The target is a DUF6950 domain-containing protein from Alphaproteobacteria. Its binding site is a patch of loops and neighbouring helices and strands, rich in positively charged side chains.

Target sequence: MQRLPDWRRRLTEFITENRNTPHEPGEWDCALGVANGALMAVRGEDFGAAYRGRYTTIEEGYALLRQIDGVATPRGLASKKLGRSKSPAFARAGDIVCDAQGALGVFYAGEGWFAGEEQSSDGVLVSAGFITVPRNQLKACWHV

The starting binder is a 70-residue, three-helix miniprotein: MSEEDRSPEELIREMERLMEEILREPEGPELEAEVEEQYRAFEEYGRRYGLGRRFRAALRRLWARWRRRR

Predicted starting complex, target first:
């Protein structure tokens, strides 16, 4: 499987279009929403179709992971679908990444981008569609 | 297999493959920013994990090649 010829433009549009998308489990969340959206942009693949709209809690999402794909975690799903993970030092734009909590996101503009609300250094909420995590705080990446 | 089990030679080849993939893309400001950020990331990685002269020399060769293309 290869990236689409215009994957960089599609990824930038995905990020731009979702800067303010509210966090909603099963639609836009740290487990599947960003990672699936990024894969749709970069490769045109929708491997979250079996999960979309079918869970409203984190526990339900984990149950679906076991039920549908036989994996325990979002990282397990990424490994099953994309192969063995690598050090985040090897992440490039469009790759799937994970943070310290095991949430999945996409590498873009030198950082990991994840679903959620962003707080400033003093704890004030500053974003609702994505949070960003520096490369040195990521835990793994998967080549897309 | 964890990243810690890879030899310096394997890591160098992997770095080279990644940089070659990036450099096959159309030139432009976004690619230039990506290459610069990736260079810094590999430089820090080599320092943090003690990968030494061979890794850094390979990285500097790739950087020099890229700059001459511009």
């Amino acid at each position: 499987m290869q990236r689409l010829p215009d994957w960089r433009r599609r990824l930038t549009e995905f990020i731009t279009e979702n800067r303010n998308t509210p966090h909603e489990p099963g639609e836009w969340d740290c487990a599947l929403g960003v990672a699936n959206g990024a894969l749709m942009a970069v490769r045109g693949e929708d491997f979250g179709a079996a999960y979309r709209g079918r869970y409203t809690t984190i526990e339900e999402g984990y149950a679906l992971l076991r039920q549908i794909d036989g994996v325990a975690t979002p990282r397990g799903l990424a490994s099953k679908k994309l192969g063995r993970s690598k050090s985040p030092a090897f992440a490039r734009a469009g790759d799937i990444v994970c943070d310290a909590q095991g949430a999945l996101g996409v590498f873009y503009a030198g950082e990991g981008w994840f679903a959620g609300e962003e707080q400033s250094s003093d704890g004030v909420l500053v974003s609702a569609g994505f949070i960003t995590v520096p490369r040195n705080q990521l835990k793994a990446c998967w080549h897309v | 297999m964890s990243e810690e089990d890879r030899s310096p030679e394997e890591l160098i080849r992997e770095m080279e493959r990644l940089m070659e993939e990036i450099l096959r893309e159309p030139e432009g400001p976004e690619l230039e920013a990506e290459v610069e950020e990736q260079y810094r990331a590999f430089e820090e990685y080599g320092r943090r994990y003690g990968l030494g002269r061979r890794f850094r020399a390979a990285l500097r060769r790739l950087w020099a090649r890229w700059r001459r293309r511009r």

All structures here are computed models, and every binding outcome is predicted from them rather than measured.

At the start, binder L11, E14, L18, F42 and Y45 gather around target F90. Binder E25 and E34 form salt bridges with target R8 and R92, binder E37 pairs with target R135, and the binder's N-terminal loop runs beside target R84 to S87. Below, target residues are labelled as such, and all others are the binder's. Each variant is made from, and compared with, the working design, meaning the best so far.

With L11V+L18F+E30N+F42K, predicted affinity decreases sharply. The smaller V11 still touches target F90, but F18 leaves that ring for target R92, and N30 loses contact with target R8. K42 places a charged side chain where a phenylalanine met target F90, probably a poor exchange beside a nonpolar ring. The starting binder remains the working design.

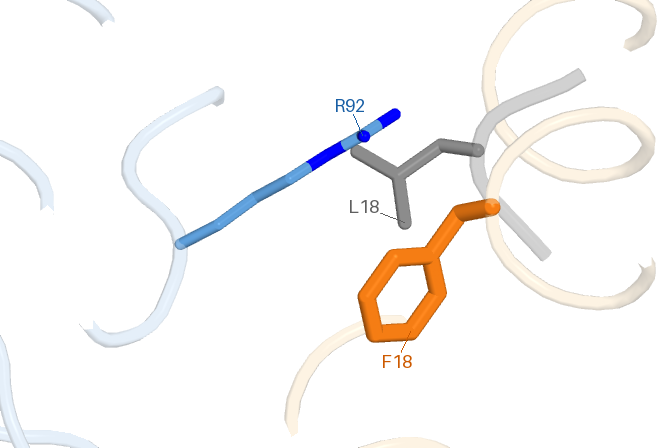
L18F beside target R92, with the old binder laid onto the new pose (old side chain gray, new one orange, target residues blue). Only one of the repeated predictions is pictured each time, with dashes for its possible hydrogen bonds; the description keeps to bonds found in a majority of the models.

E3T+E25K+E30W+A41E is predicted to destabilize the complex severely, leaving no reliable binding arrangement. E25 lay against target W7 and paired with target R8 and R92, so a lysine there would plausibly turn attraction into repulsion. The accompanying mutations also alter contacting residues and may contribute.

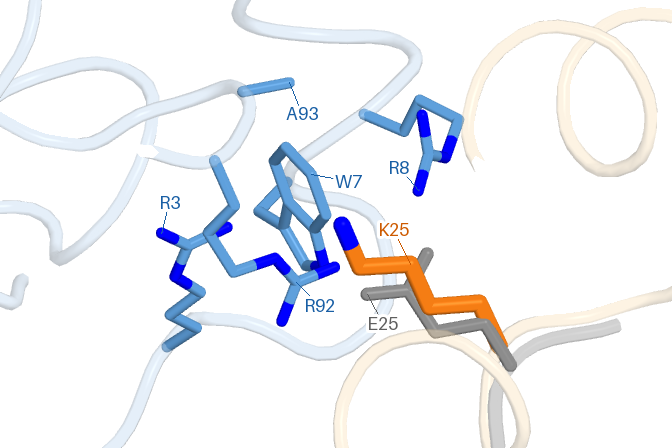
E25K overlaid on the earlier pose, with target W7, R8 and R92.

E4L+L18N+L31V+Q38E underperforms badly in silico, and the binder cannot be placed with confidence. L18 offered a hydrophobic surface to target F90, while Q38 hydrogen-bonded to the backbone of target A89. Asparagine is shorter and more polar than leucine, and glutamate lacks glutamine's hydrogen-bond donor, so both interactions may suffer.

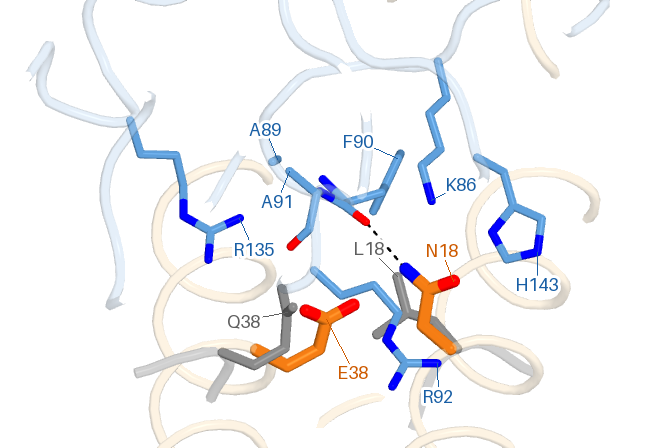
Q38E+L18N with target A89, F90, A91 and R92.

For E14Q+I22L+L31M+E37V, the predicted effect is negative. Q14 stays against target F90 but gives up the salt bridge to target K86, and V37 cannot pair with target R135. L22 only grazes target R92, where isoleucine rested firmly. A new salt bridge from E21 to target R92 apparently fails to compensate.

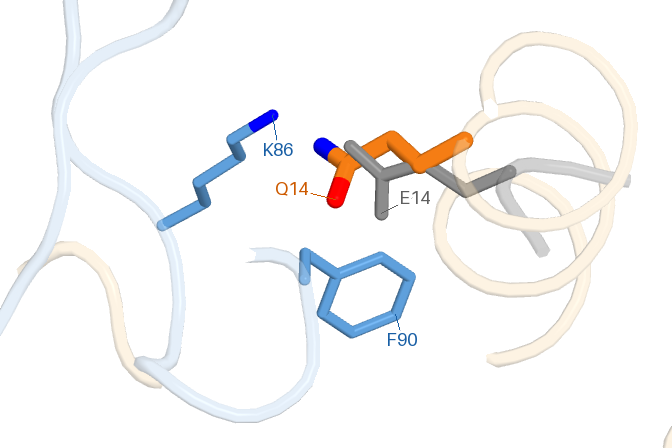
E14Q beside target K86 and F90.

With E14Y+L31K+A41S+F55Y, predicted affinity increases. In the first helix, Y14 trades the salt bridge for packing against target K86, F90 and H143. In the second, S41 keeps alanine's contact with target R135 while its small hydroxyl adds hydrogen bonds to that residue and the backbone of target A89. K31 and Y55 hardly reach the target, making Y14 and S41 the likelier contributors, though neither is tested alone. This becomes the working design.

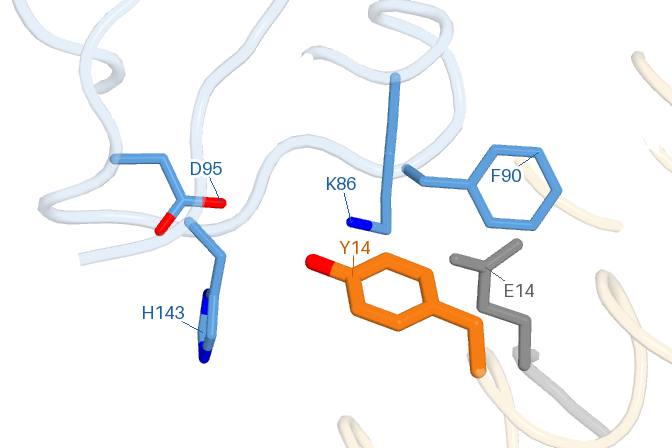
E14Y among target K86, F90, D95 and H143.

R6E+Q38T+S41A+F42Y is predicted to destabilize the complex. R6 sat near the like charges of target R84 and K86, and E6 now forms salt bridges with both, while Y42 stays on target F90. However, T38 loses the hydrogen bonds to the backbone of target A89 and A91, and A41 loses those made by serine. These losses may outweigh the improved charge match.

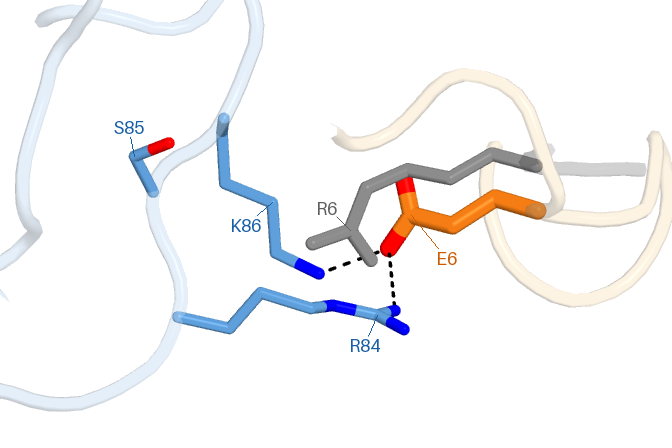
R6E beside target R84, S85 and K86.

The predicted effect of R6E+L18N+P26L+S41A is strongly negative. This time E6 finds no lasting partner. N18 swaps leucine's packing on target F90 for a hydrogen bond to its backbone, and L26 reaches target R8. The serine hydrogen bonds disappear again, as does the salt bridge between E25 and target R92, suggesting a loosening across the site.

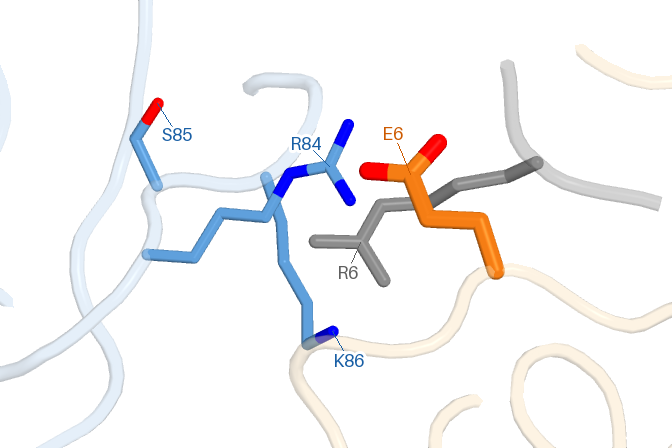
R6E in this variant, with target R84, S85 and K86.

Y14A+L18N+Q38E+W66Y underperforms in silico. The binder shifts, with A14 touching target A89 and F90 but losing tyrosine's reach to target K86 and H143. N18 bonds to the target backbone, E38 leaves that backbone to pair with target R135, and Y66 stays clear of the interface. The new polar contacts seem not to repay what is lost.

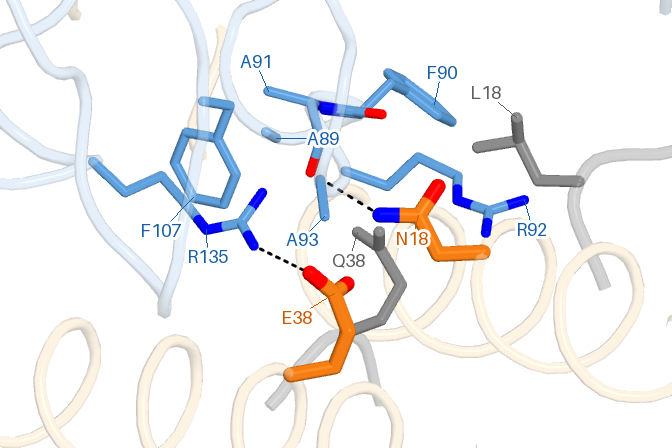
Q38E+L18N with target A89, F90, A91 and R135.

Predicted affinity falls steeply with D5L+E25F+K31A+Q38M, and no dependable pose emerges. Phenylalanine cannot reproduce the salt bridges from E25 to target R8 and R92, nor can methionine donate the hydrogen bonds Q38 made to the target backbone. Hydrophobic replacements appear ill suited to these polar partners.

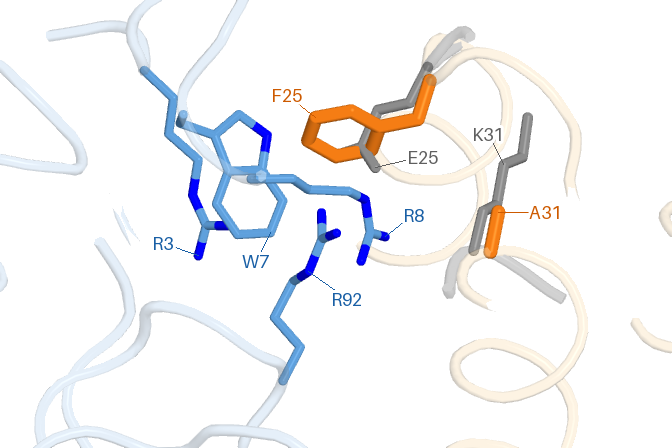
E25F+K31A overlaid on the earlier pose, near target W7, R8 and R92.

R17A+I22M+E25R+E30Q has a large negative predicted effect, with the binder's position unresolved. R17 and E30 were marginal contacts, whereas I22 rested on target R92. The clearest suspect is R25, which would bring a positive charge to target R8 and R92 in place of their acidic partner.

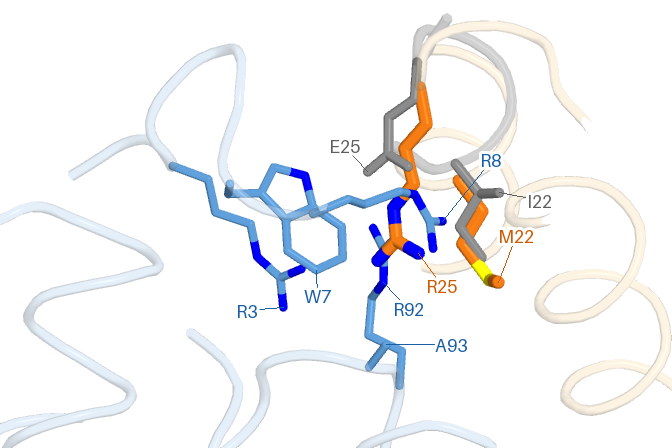
E25R+I22M overlaid on the earlier pose, with target W7, R8 and R92.

Y14L+P26A+K31V+S41E is predicted to destabilize the complex greatly, and the model settles on no trustworthy placement. S41 fitted between target A89 and R135. Glutamate might attract the arginine but is probably too long for that space, while L14 would offer less surface than tyrosine did to target K86, F90 and H143.

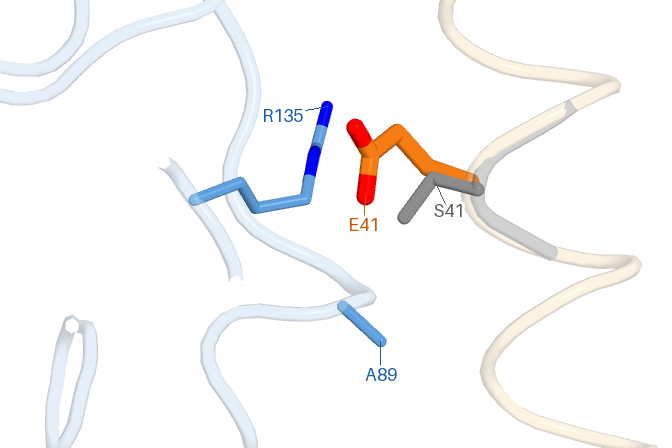
S41E overlaid on the earlier pose, with target A89 and R135.

In silico, E3L+R17H+E21Q+Q38K underperforms by a wide margin. Its pose is uncertain, so only the former contacts offer clues: E3 lay against target K86 and S87, E21 paired with target R92, and Q38 bonded to the target backbone. Removing acids while adding a lysine likely suits this basic surface poorly.

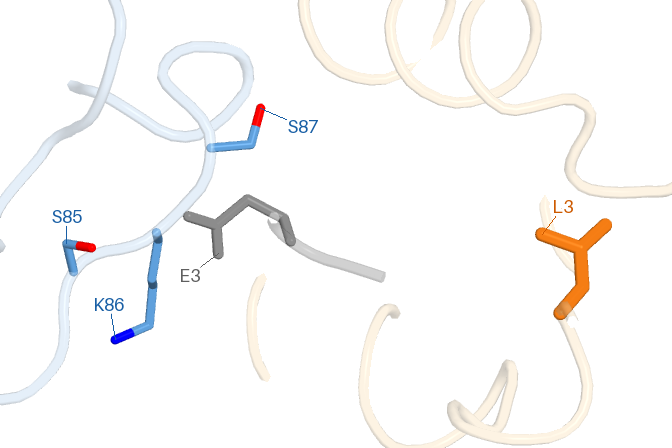
E3L overlaid on the earlier pose, beside target S85, K86 and S87.

For E3R+L18Q+E34D+F42Y, the predicted effect is positive. R3 lets go of target K86 and S87, but neighbouring E4 takes over, touching target K86 and hydrogen-bonding to the backbone of target S87, while M1 settles on target A89. Y42 preserves the aromatic contact with target F90. Meanwhile Q18 and Y14 lose their packing on that ring, and the shorter D34 keeps its salt bridge to target R8 but not target R92. The rearranged N-terminus may offset these losses, though the contacts do not fully explain the gain. These mutations all join the working design.

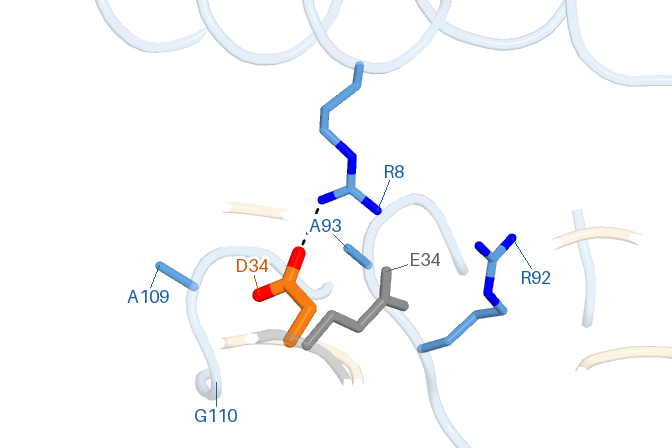
E34D with target R8, R92 and A93.

With E4Y+E21Q+E30M+Y45F, predicted affinity decreases drastically and no clear binding mode remains. E4 was nestled against target K86, S87 and F90, where tyrosine may not fit, and F45 removes a hydroxyl beside target A89 and F90. E21 and E30 made only glancing contacts, but their charges may have helped from a distance.

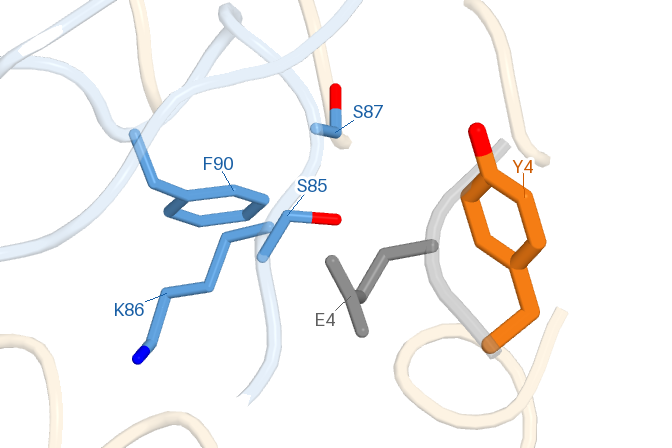
E4Y overlaid on the earlier pose, with target K86, S87 and F90.

E4K+L11F+E25Q+S41N is predicted to be highly destabilizing, yielding no credible arrangement of the complex. K4 would face the like charge of target K86, and Q25 keeps glutamate's shape without the charge that paired with target R8 and R92. The bulkier F11 and N41 could also crowd target F90 and R135, respectively.

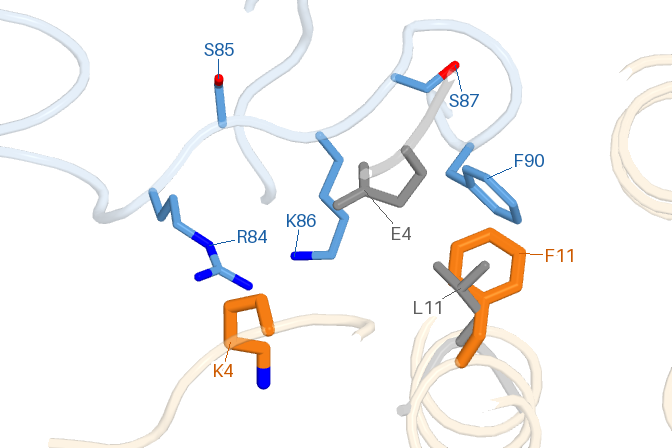
E4K+L11F overlaid on the earlier pose, near target K86, S87 and F90.

Y14V+E25F+E37R+Y42F underperforms heavily in silico, and its placement is unreliable. F25 removes the acid serving target R8 and R92, while R37 reverses the charge facing target R135. Both plausibly hurt, as may shrinking Y14, which lay against target K86 and H143.

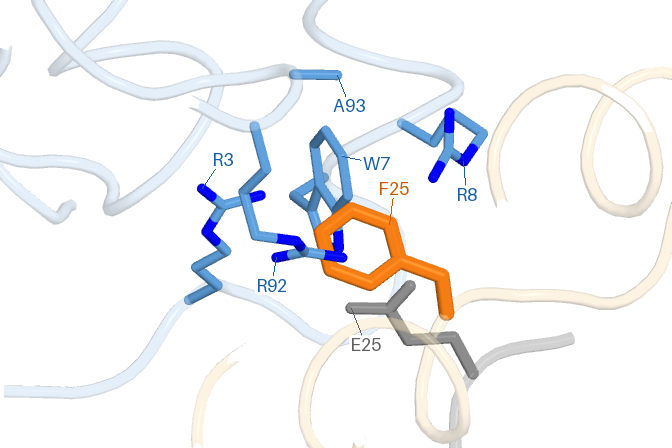
E25F overlaid on the earlier pose, with target W7, R8 and R92.

The predicted effect of E4A+L11M+M15W+D34N is severely negative, with no well-defined pose. A4 has little side chain to offer target K86 and S87, and N34 cannot form aspartate's salt bridge to target R8. L11 and M15 both met target F90, where a large tryptophan might disrupt the fit.

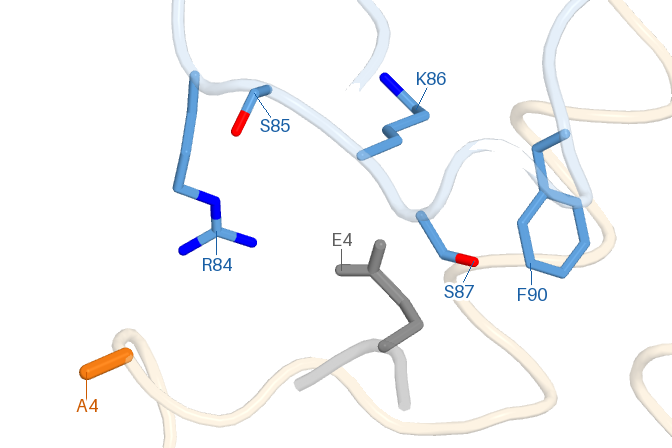
E4A overlaid on the earlier pose, beside target K86, S87 and F90.

Predicted affinity drops substantially for E4W+M15L+E30S+Y45I. The binder adopts a different pose, with W4 against target T16 and R19, and I45 against target T16. Positions 4, 15 and 45 all formerly touched target F90 and none now does, suggesting that the new contacts are a poor substitute for enclosing that ring.

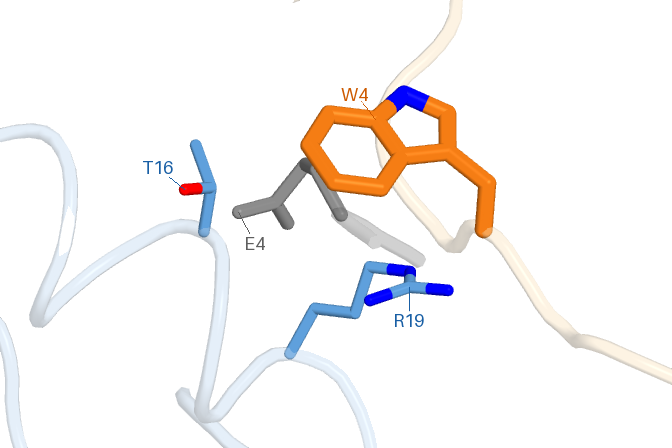
E4W with target T16 and R19, the old binder laid onto the new pose.

E4R+Q18R+E21Q+E25D is predicted to destabilize the complex markedly, leaving the binder's location in doubt. R4 and R18 would add positive charge near target K86 and R92, respectively. D25 remains acidic but may be too short to span target W7, R8 and R92, although its effect cannot be separated from the others.

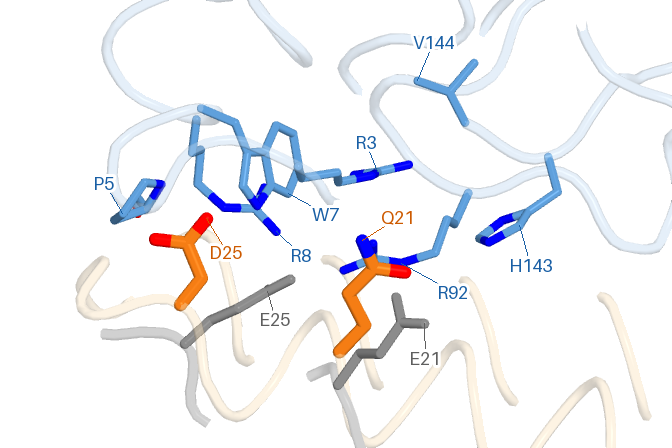
E25D+E21Q overlaid on the earlier pose, with target W7, R8, R92 and H143.

The best design overall carries E3R+E14Y+L18Q+L31K+E34D+A41S+F42Y+F55Y. It far outperforms the starting binder in silico, and its interface is modelled with confidence.

Final sequence: MSREDRSPEELIRYMERQMEEILREPEGPEKEADVEEQYRSYEEYGRRYGLGRRYRAALRRLWARWRRRR

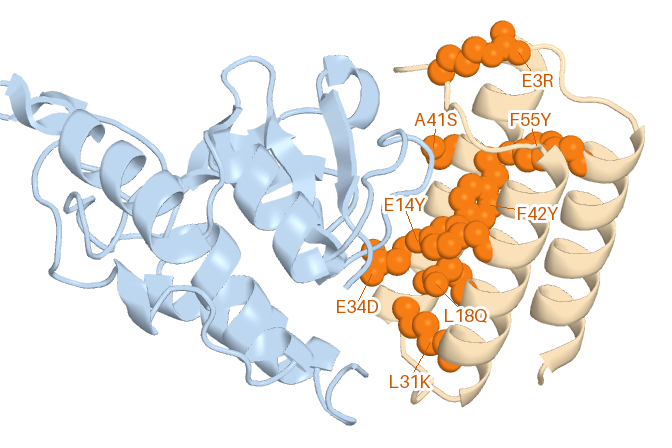
The final complex, with the target pale blue, the binder pale orange and side chains that differ from the start as orange spheres.

Against this target, the predictions favor a binder that surrounds target F90 with nonpolar and aromatic side chains, here L11, M15, Y42 and Y45, with Y14 covering nearby target K86 and H143. They also favor acids facing the arginines: E25 for target R8 and R92, an acid at 34 for target R8, and E37 for target R135. Every variant that replaces E25 loses a reliable pose, though always alongside other mutations.

The target's exposed loop backbone calls for well-placed polar groups, such as a small serine at 41 beside target A89 and glutamate at 4 beside target S87. Glutamine is the safer choice at 38, since every variant replacing it fares worse, even though it is not among the final design's main contacts. The predictions argue against removing or reversing the central acidic charges, enlarging position 41, stripping the packing around target F90, or gaining a salt bridge at the cost of established hydrogen bonds to the target backbone.